The binder covered a mostly helical surface of the target, a Cyclic-phosphate processing Receiver domain-containing protein from Paenibacillaceae. Acidic side chains lay beside exposed leucines there, with lysines and a short loop nearby. All structures and binding effects described here came from prediction, not experiment.

Target sequence: MYLFMDDYRPCPPGFKLARDADECLLLLHENPISILSLDYDLGPGQPTGKDVAAAIAGKRLYPREIYLHSSSPEGRRAMYELLYANKPEGVTVHNGPIPEERMREIRKGSER

Starting nanobody, numbered sequentially along the chain: EVQLVESGGGLVQAGGSLRLSCVASGIAIETYTVAWYRQPPGNERDWVATIGIFYELYADSVKGRFTVSRDNAKNTLYLQMNSLEPEDTATYYCWDRNAGIWGQGTLVTVSS

Modelled complex:
């Protein structure tokens, strides 16, 4: 399963959407997730993607790959540093969004 | 009818402690995400802490000082607040994510 956490952006084809931190953490806990893409900003006065990253590290909920699609450079850096420092062997944490080519491959796979 | 009732607020000196309670009725909180928010005077409501089914999250401003917990037998959410600072002065609300409802709030005033 591929998981996309964002409070307002459209869900990319081939992904499951989580609109907030709780929904994201529940899906990670209940499902085998191979790709996760995190946003930082989840709305004013709300938990952030950094709070989700802390729970992933602390509860050992790492998927195989993590991408970060935040428009906040500071937020992206905070998530990256926390996730990378605590990552298990075999996990990849990317300091950026899913590349366009990779997104096209995922979409083609979901159409089958 | 679903209701959340907060209590335990009051006046406390800086460095002191308080425990807030949120008693739920009409719902069983043991399988749901419940959270504490606070609204400082003249400001917007900000997230404080969340207790989910398998995780706990804390805002950076309260980490190490506040602890969220629940007693499922009493259907009650708690917020233990230690090392209180004047900046913690706010009306504190509990929130149930599943029902989407708020309590009426309990005022905490921390004097210097």
């Amino acid at each position: 399963m591929y998981l996309f956490m964002d409070d307002y952006r459209p869900c990319p084809p081939g992904f499951k959407l989580a609109r907030d931190a709780d929904e994201c953490l529940l899906l990670l806990h209940e499902n085998p997730i191979s790709i996760l893409s995190l946003d930082y900003d989840l709305g004013p006065g709300q938990p952030t993607g950094k709070d989700v990253a802390a729970a992933i590290a602390g509860k050992r909920l790492y998927p195989r790959e993590i991408y970060l699609h935040s428009s906040s450079p500071e937020g992206r850096r905070a998530m990256y540093e926390l996730l990378y420092a605590n990552k298990p062997e075999g996990v990849t944490v990317h300091n950026g969004p899913i590349p366009e080519e990779r997104m096209r491959e995922i979409r083609k796979g979901s159409e089958r | 009818e679903v209701q959340l009732v907060e209590s335990g607020g009051g006046l406390v000196q800086a460095g002191g402690s308080l425990r807030l309670s949120c008693v739920a009725s009409g719902i069983a909180i043991e399988t749901y995400t419940v959270a504490w928010y606070r609204q400082p005077p003249g400001n917007e409501r900000d997230w404080v802490a969340t207790i989910g089914i398998f995780y706990e999250l804390y805002a950076d401003s309260v980490k190490g000082r506040f602890t969220v917990s629940r007693d499922n037998a009493k259907n009650t959410l708690y917020l233990q607040m230690n090392s209180l600072e004047p900046e913690d002065t706010a009306t504190y609300y509990c929130w149930d994510r599943n029902a989407g409802i708020w309590g009426q709030g309990t005022l905490v005033t921390v004097s210097s």

The nanobody's CDR2 residues F54, Y55 and L57 gathered around the target's L25, while T33 in CDR1 and R97 in CDR3 met the target's D22. Framework residues covered the target's G45–P47 loop and neighbouring K50 and D51. This design was the first running best.

## Design 1

Changing F54->Y and Y55->R in CDR2 made predicted affinity much lower. F54 had rested against the target's L25, L26, H29 and L61, with a backbone hydrogen bond to K59. Y55 had touched the target's L25 and hydrogen-bonded to D22. Both replacements added polarity near leucines, a possible cost, but the variant could not be placed reliably.

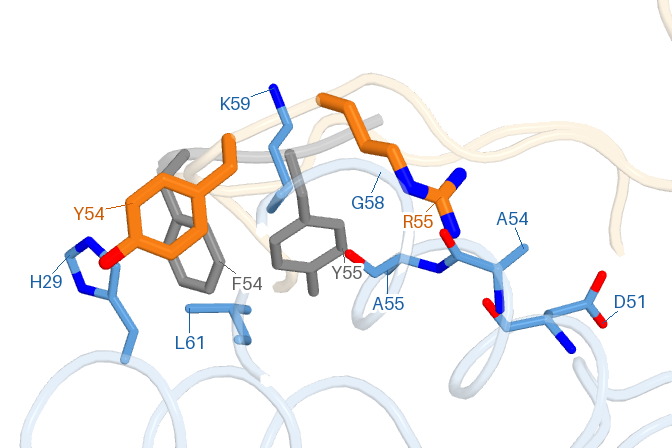
F54->Y and Y55->R are overlaid on the earlier pose, with old side chains gray, new ones orange and target residues, including H29, D51, K59 and L61, blue. Each close-up shows one of several predicted models, with close polar atoms joined by dashes; the text follows the consensus of the predictions, so the two can differ.

## Design 2

Together, T33->D and F54->W were computed to be strongly unfavorable, leaving the binding position uncertain. T33 had hydrogen-bonded to the target's D22, which an aspartate might repel. Tryptophan may also have fitted the target's leucine patch poorly.

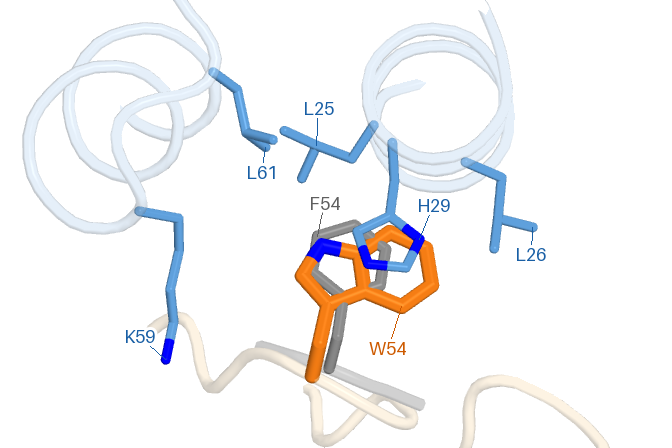
F54->W is overlaid on the earlier pose beside the target's L25, L26, H29 and L61.

## Design 3

With L57->F and R97->I, the design came out far behind in the prediction and had no dependable pose. Isoleucine could not reproduce the salt bridges from R97 to the target's D20 and D22. Phenylalanine also added bulk where L57 had met the target's L25.

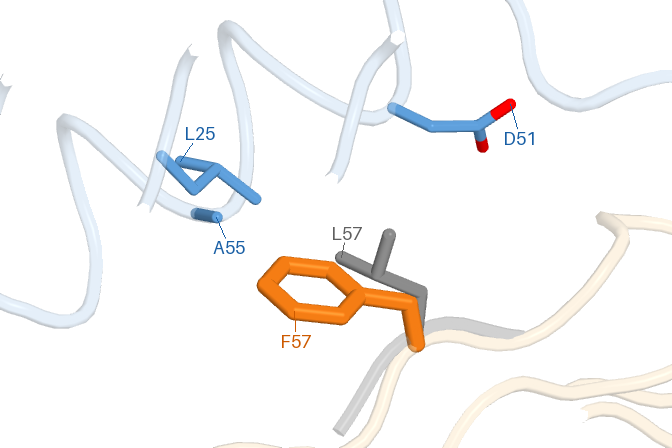
L57->F is overlaid on the earlier pose near the target's L25, D51 and A55.

## Design 4

Predicted binding was greatly reduced by F54->I and L57->M. Both original residues had touched the target's L25, and both replacements were hydrophobic. Shape may therefore have mattered as well, though the new contacts were too uncertain to read.

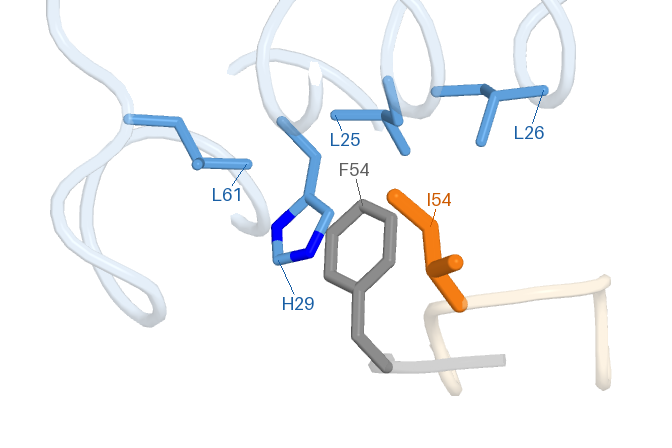
F54->I is shown with the target's L25, L26, H29 and L61.

## Design 5

The changes F54->S and R97->H were expected to hurt badly, and no clear binding arrangement emerged. Serine offered little to cover the target's leucines. Histidine, shorter than arginine and usually neutral, was probably a poor partner for the target's D20 and D22.

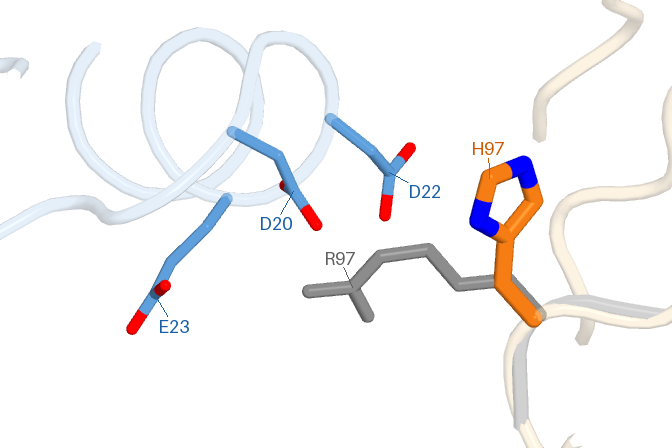
R97->H is overlaid on the earlier pose by the target's D20, D22 and E23.

## Design 6

Pairing F54->I with Y58->W gave far lower predicted affinity and an unsettled pose. Y58 had only grazed the target's D51, so losing the more extensive contacts of F54 seemed the likelier cause, although tryptophan's bulk could have contributed.

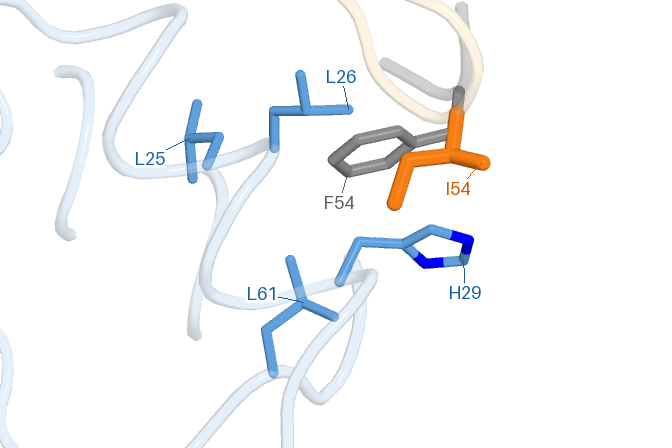
F54->I is shown against the target's L25, L26, H29 and L61.

## Design 7

Predicted binding was improved by T33->I and A99->R. Position 33 gave up its hydrogen bond to the target's D22 but stayed in contact with it and now reached L26, plausibly extending the nonpolar interface. Position 99 in CDR3 made no lasting contact before or after, though arginine might have complemented the acidic surface from a distance. The contributions could not be separated, and both changes entered the running best.

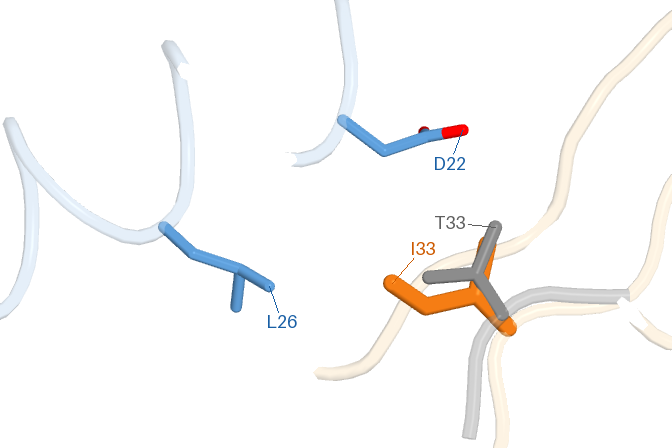
T33->I is shown with the target's D22 and L26.

## Design 8

Against the new running best, F54->N and L57->I were computed to be highly unfavorable. The complex was poorly defined, but asparagine seemed ill suited to replace a ring lying on the target's leucines. Isoleucine also shifted the branch point of the side chain that had met the target's L25.

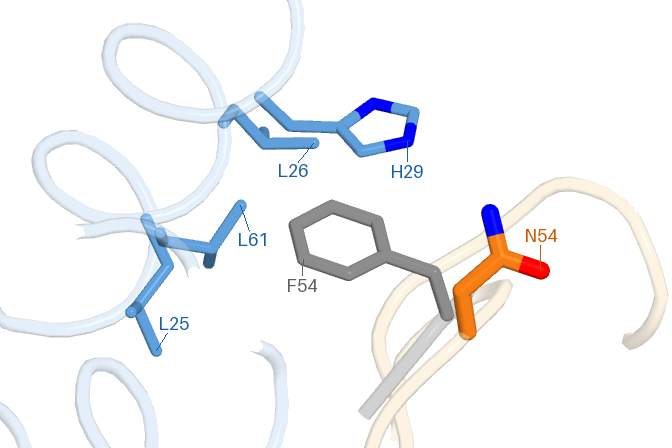
F54->N is overlaid on the earlier pose near the target's L25, L26, H29 and L61.

## Design 9

Combining F54->Y with E56->Q left the design far behind in the prediction, without a trustworthy pose. Tyrosine added only a hydroxyl, which the target's leucine patch may not have accommodated. E56 had just brushed the target's K59, but neutralizing it could have removed some attraction.

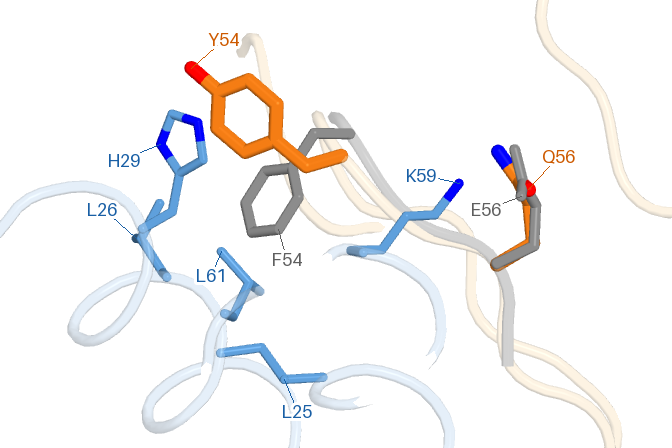
F54->Y and E56->Q are shown with the target's L25, L26, H29, K59 and L61.

## Design 10

Predicted affinity was much lower with F54->Y and Y55->L, and the placement was doubtful. In the running best, Y55 lay against the target's D22, L25 and K59 and hydrogen-bonded to D22. Leucine could not supply that bond, though the recurring tyrosine at binder position 54 was equally suspect.

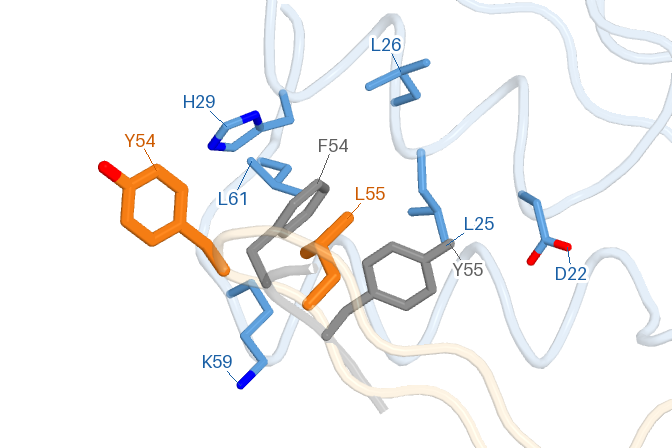
F54->Y and Y55->L are shown with the target's D22, L25, L26, H29 and K59.

## Design 11

Introducing I53->R and F54->L was expected to hurt severely. I53 had made only glancing contact with the target's L26, and arginine put a charge near that nonpolar residue. Leucine lacked the broad, flat face of F54. With no credible pose, either explanation remained possible.

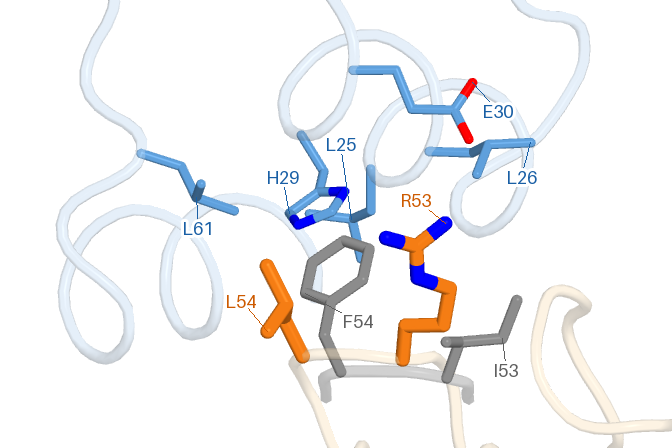
I53->R and F54->L are shown with the target's L25, L26, H29, E30 and L61.

## Design 12

After I33->F and Y55->R, predicted binding was sharply reduced and the nanobody's position was unclear. Phenylalanine may have been too large where I33 had met the target's D22 and L26. Arginine could in principle pair with D22, but it removed the ring that had rested on the target's L25 and K59.

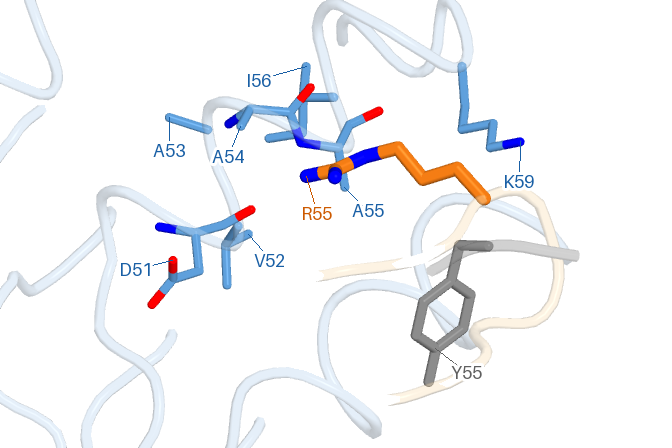
Y55->R is overlaid on the earlier pose near the target's D51, A55 and K59.

## Design 13

The substitutions Y55->F and R97->K were computed to be very unfavorable, yielding no reliable complex. Both altered partners of the target's D22. Phenylalanine kept the ring but lost the hydroxyl, while lysine kept the charge but lost arginine's forked hydrogen-bonding group. This suggested that precise polar geometry mattered at one or both positions.

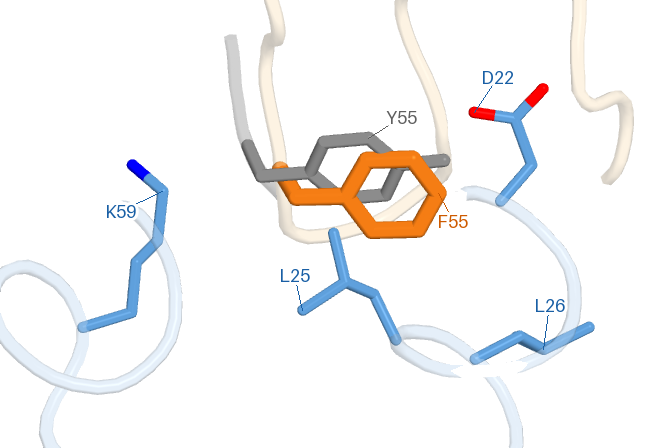
Y55->F is shown with the target's D22, L25, L26 and K59.

## Design 14

A design carrying Y55->S and R97->G came out far behind in the prediction, again with uncertain placement. Serine's hydroxyl probably could not reach the target's D22 as tyrosine's had, and glycine left no side chain for the salt bridges to D20 and D22.

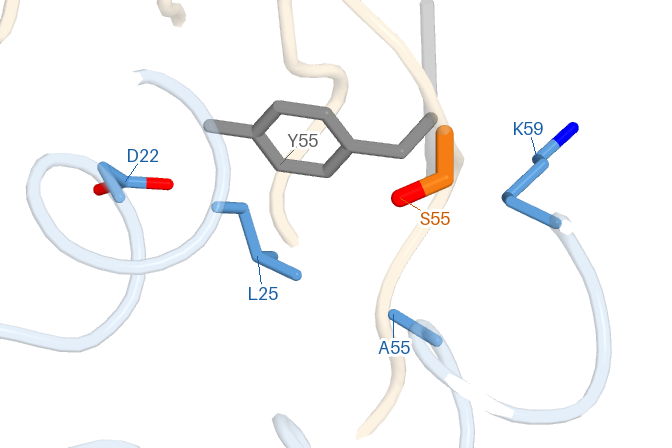
Y55->S is overlaid on the earlier pose near the target's D22, L25, A55 and K59.

## Design 15

With I53->S and A59->V in CDR2, predicted affinity was higher. Serine gave up the faint contact of I53 with the target's L26, and binder position 59 had no consistent partner as either residue. F54 also stopped touching the target's L61. The contacts did not explain the gain. Both changes were carried into the running best.

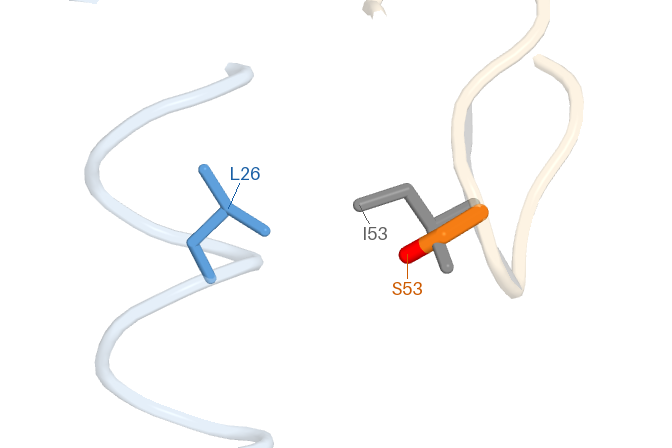
I53->S is shown beside the target's L26.

## Design 16

Relative to that running best, F54->L and Y58->Q were expected to hurt greatly, and the pose became unreliable. F54 had still covered the target's L25, L26 and H29, whereas Y58 only skimmed D51. As with earlier replacements of F54, losing the phenyl ring's particular fit was a plausible cause.

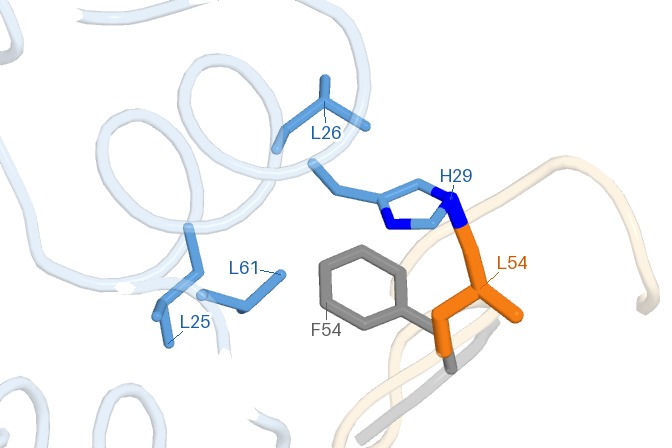
F54->L is shown with the target's L25, L26, H29 and L61.

## Design 17

Predicted binding was heavily reduced by Y55->K and L57->S. No convincing pose remained, but both changes put polar groups where the binder had covered the target's L25. Any attraction between lysine and the target's D22 apparently failed to compensate.

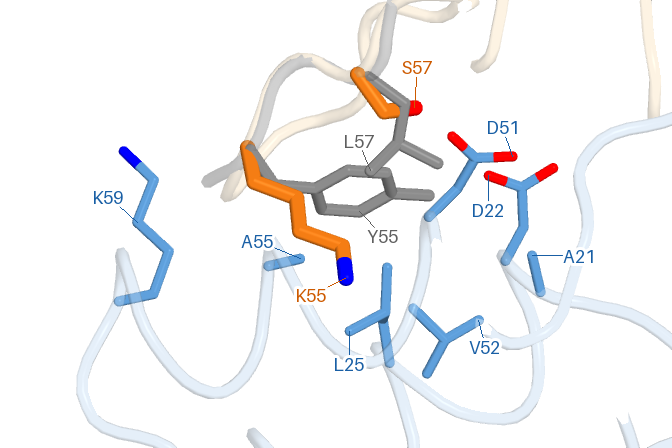
Y55->K and L57->S are overlaid on the earlier pose near the target's D22, L25, D51 and K59.

## What the target wants

Design 15 was the overall best, carrying T33->I, I53->S, A59->V and A99->R. It came out ahead of the start in the prediction, with a moderately confident interface.

Final sequence: EVQLVESGGGLVQAGGSLRLSCVASGIAIETYIVAWYRQPPGNERDWVATIGSFYELYVDSVKGRFTVSRDNAKNTLYLQMNSLEPEDTATYYCWDRNRGIWGQGTLVTVSS

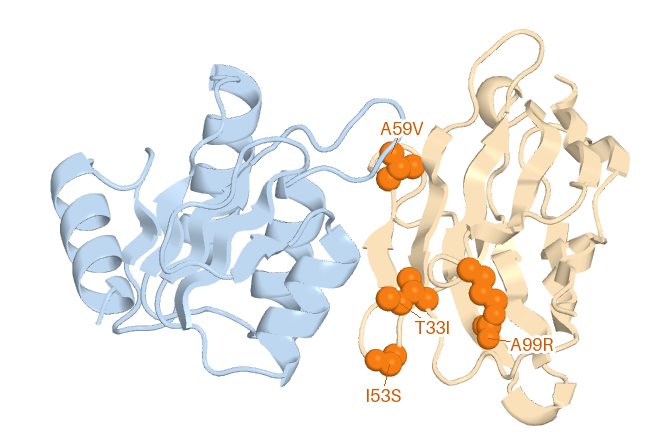
The final complex shows the target in pale blue and the binder in pale orange, with changed side chains as orange spheres.

The predictions favored nonpolar cover for the target's L25, L26 and H29, supplied by phenylalanine at binder position 54, leucine at 57 and isoleucine at 33. For the target's acidic patch, they favored tyrosine at 55, hydrogen-bonding to D22, and arginine at 97, forming salt bridges with D20 and D22.

The framework contacts persisted but were never varied. Binder Y37 hydrogen-bonded to the target's Q46, and W47 lay against the target's Q46, P47 and D51, with a backbone hydrogen bond to G45. Binder D60 paired with the target's K50 despite sitting near the like-charged D51.

The predictions argued against replacing binder F54, Y55, L57 or R97, even with similar residues, and against aspartate or phenylalanine at 33. Every change came paired with another, so these preferences remained inferences about individual positions. Both predicted gains left that core intact and altered residues at or beyond its edge.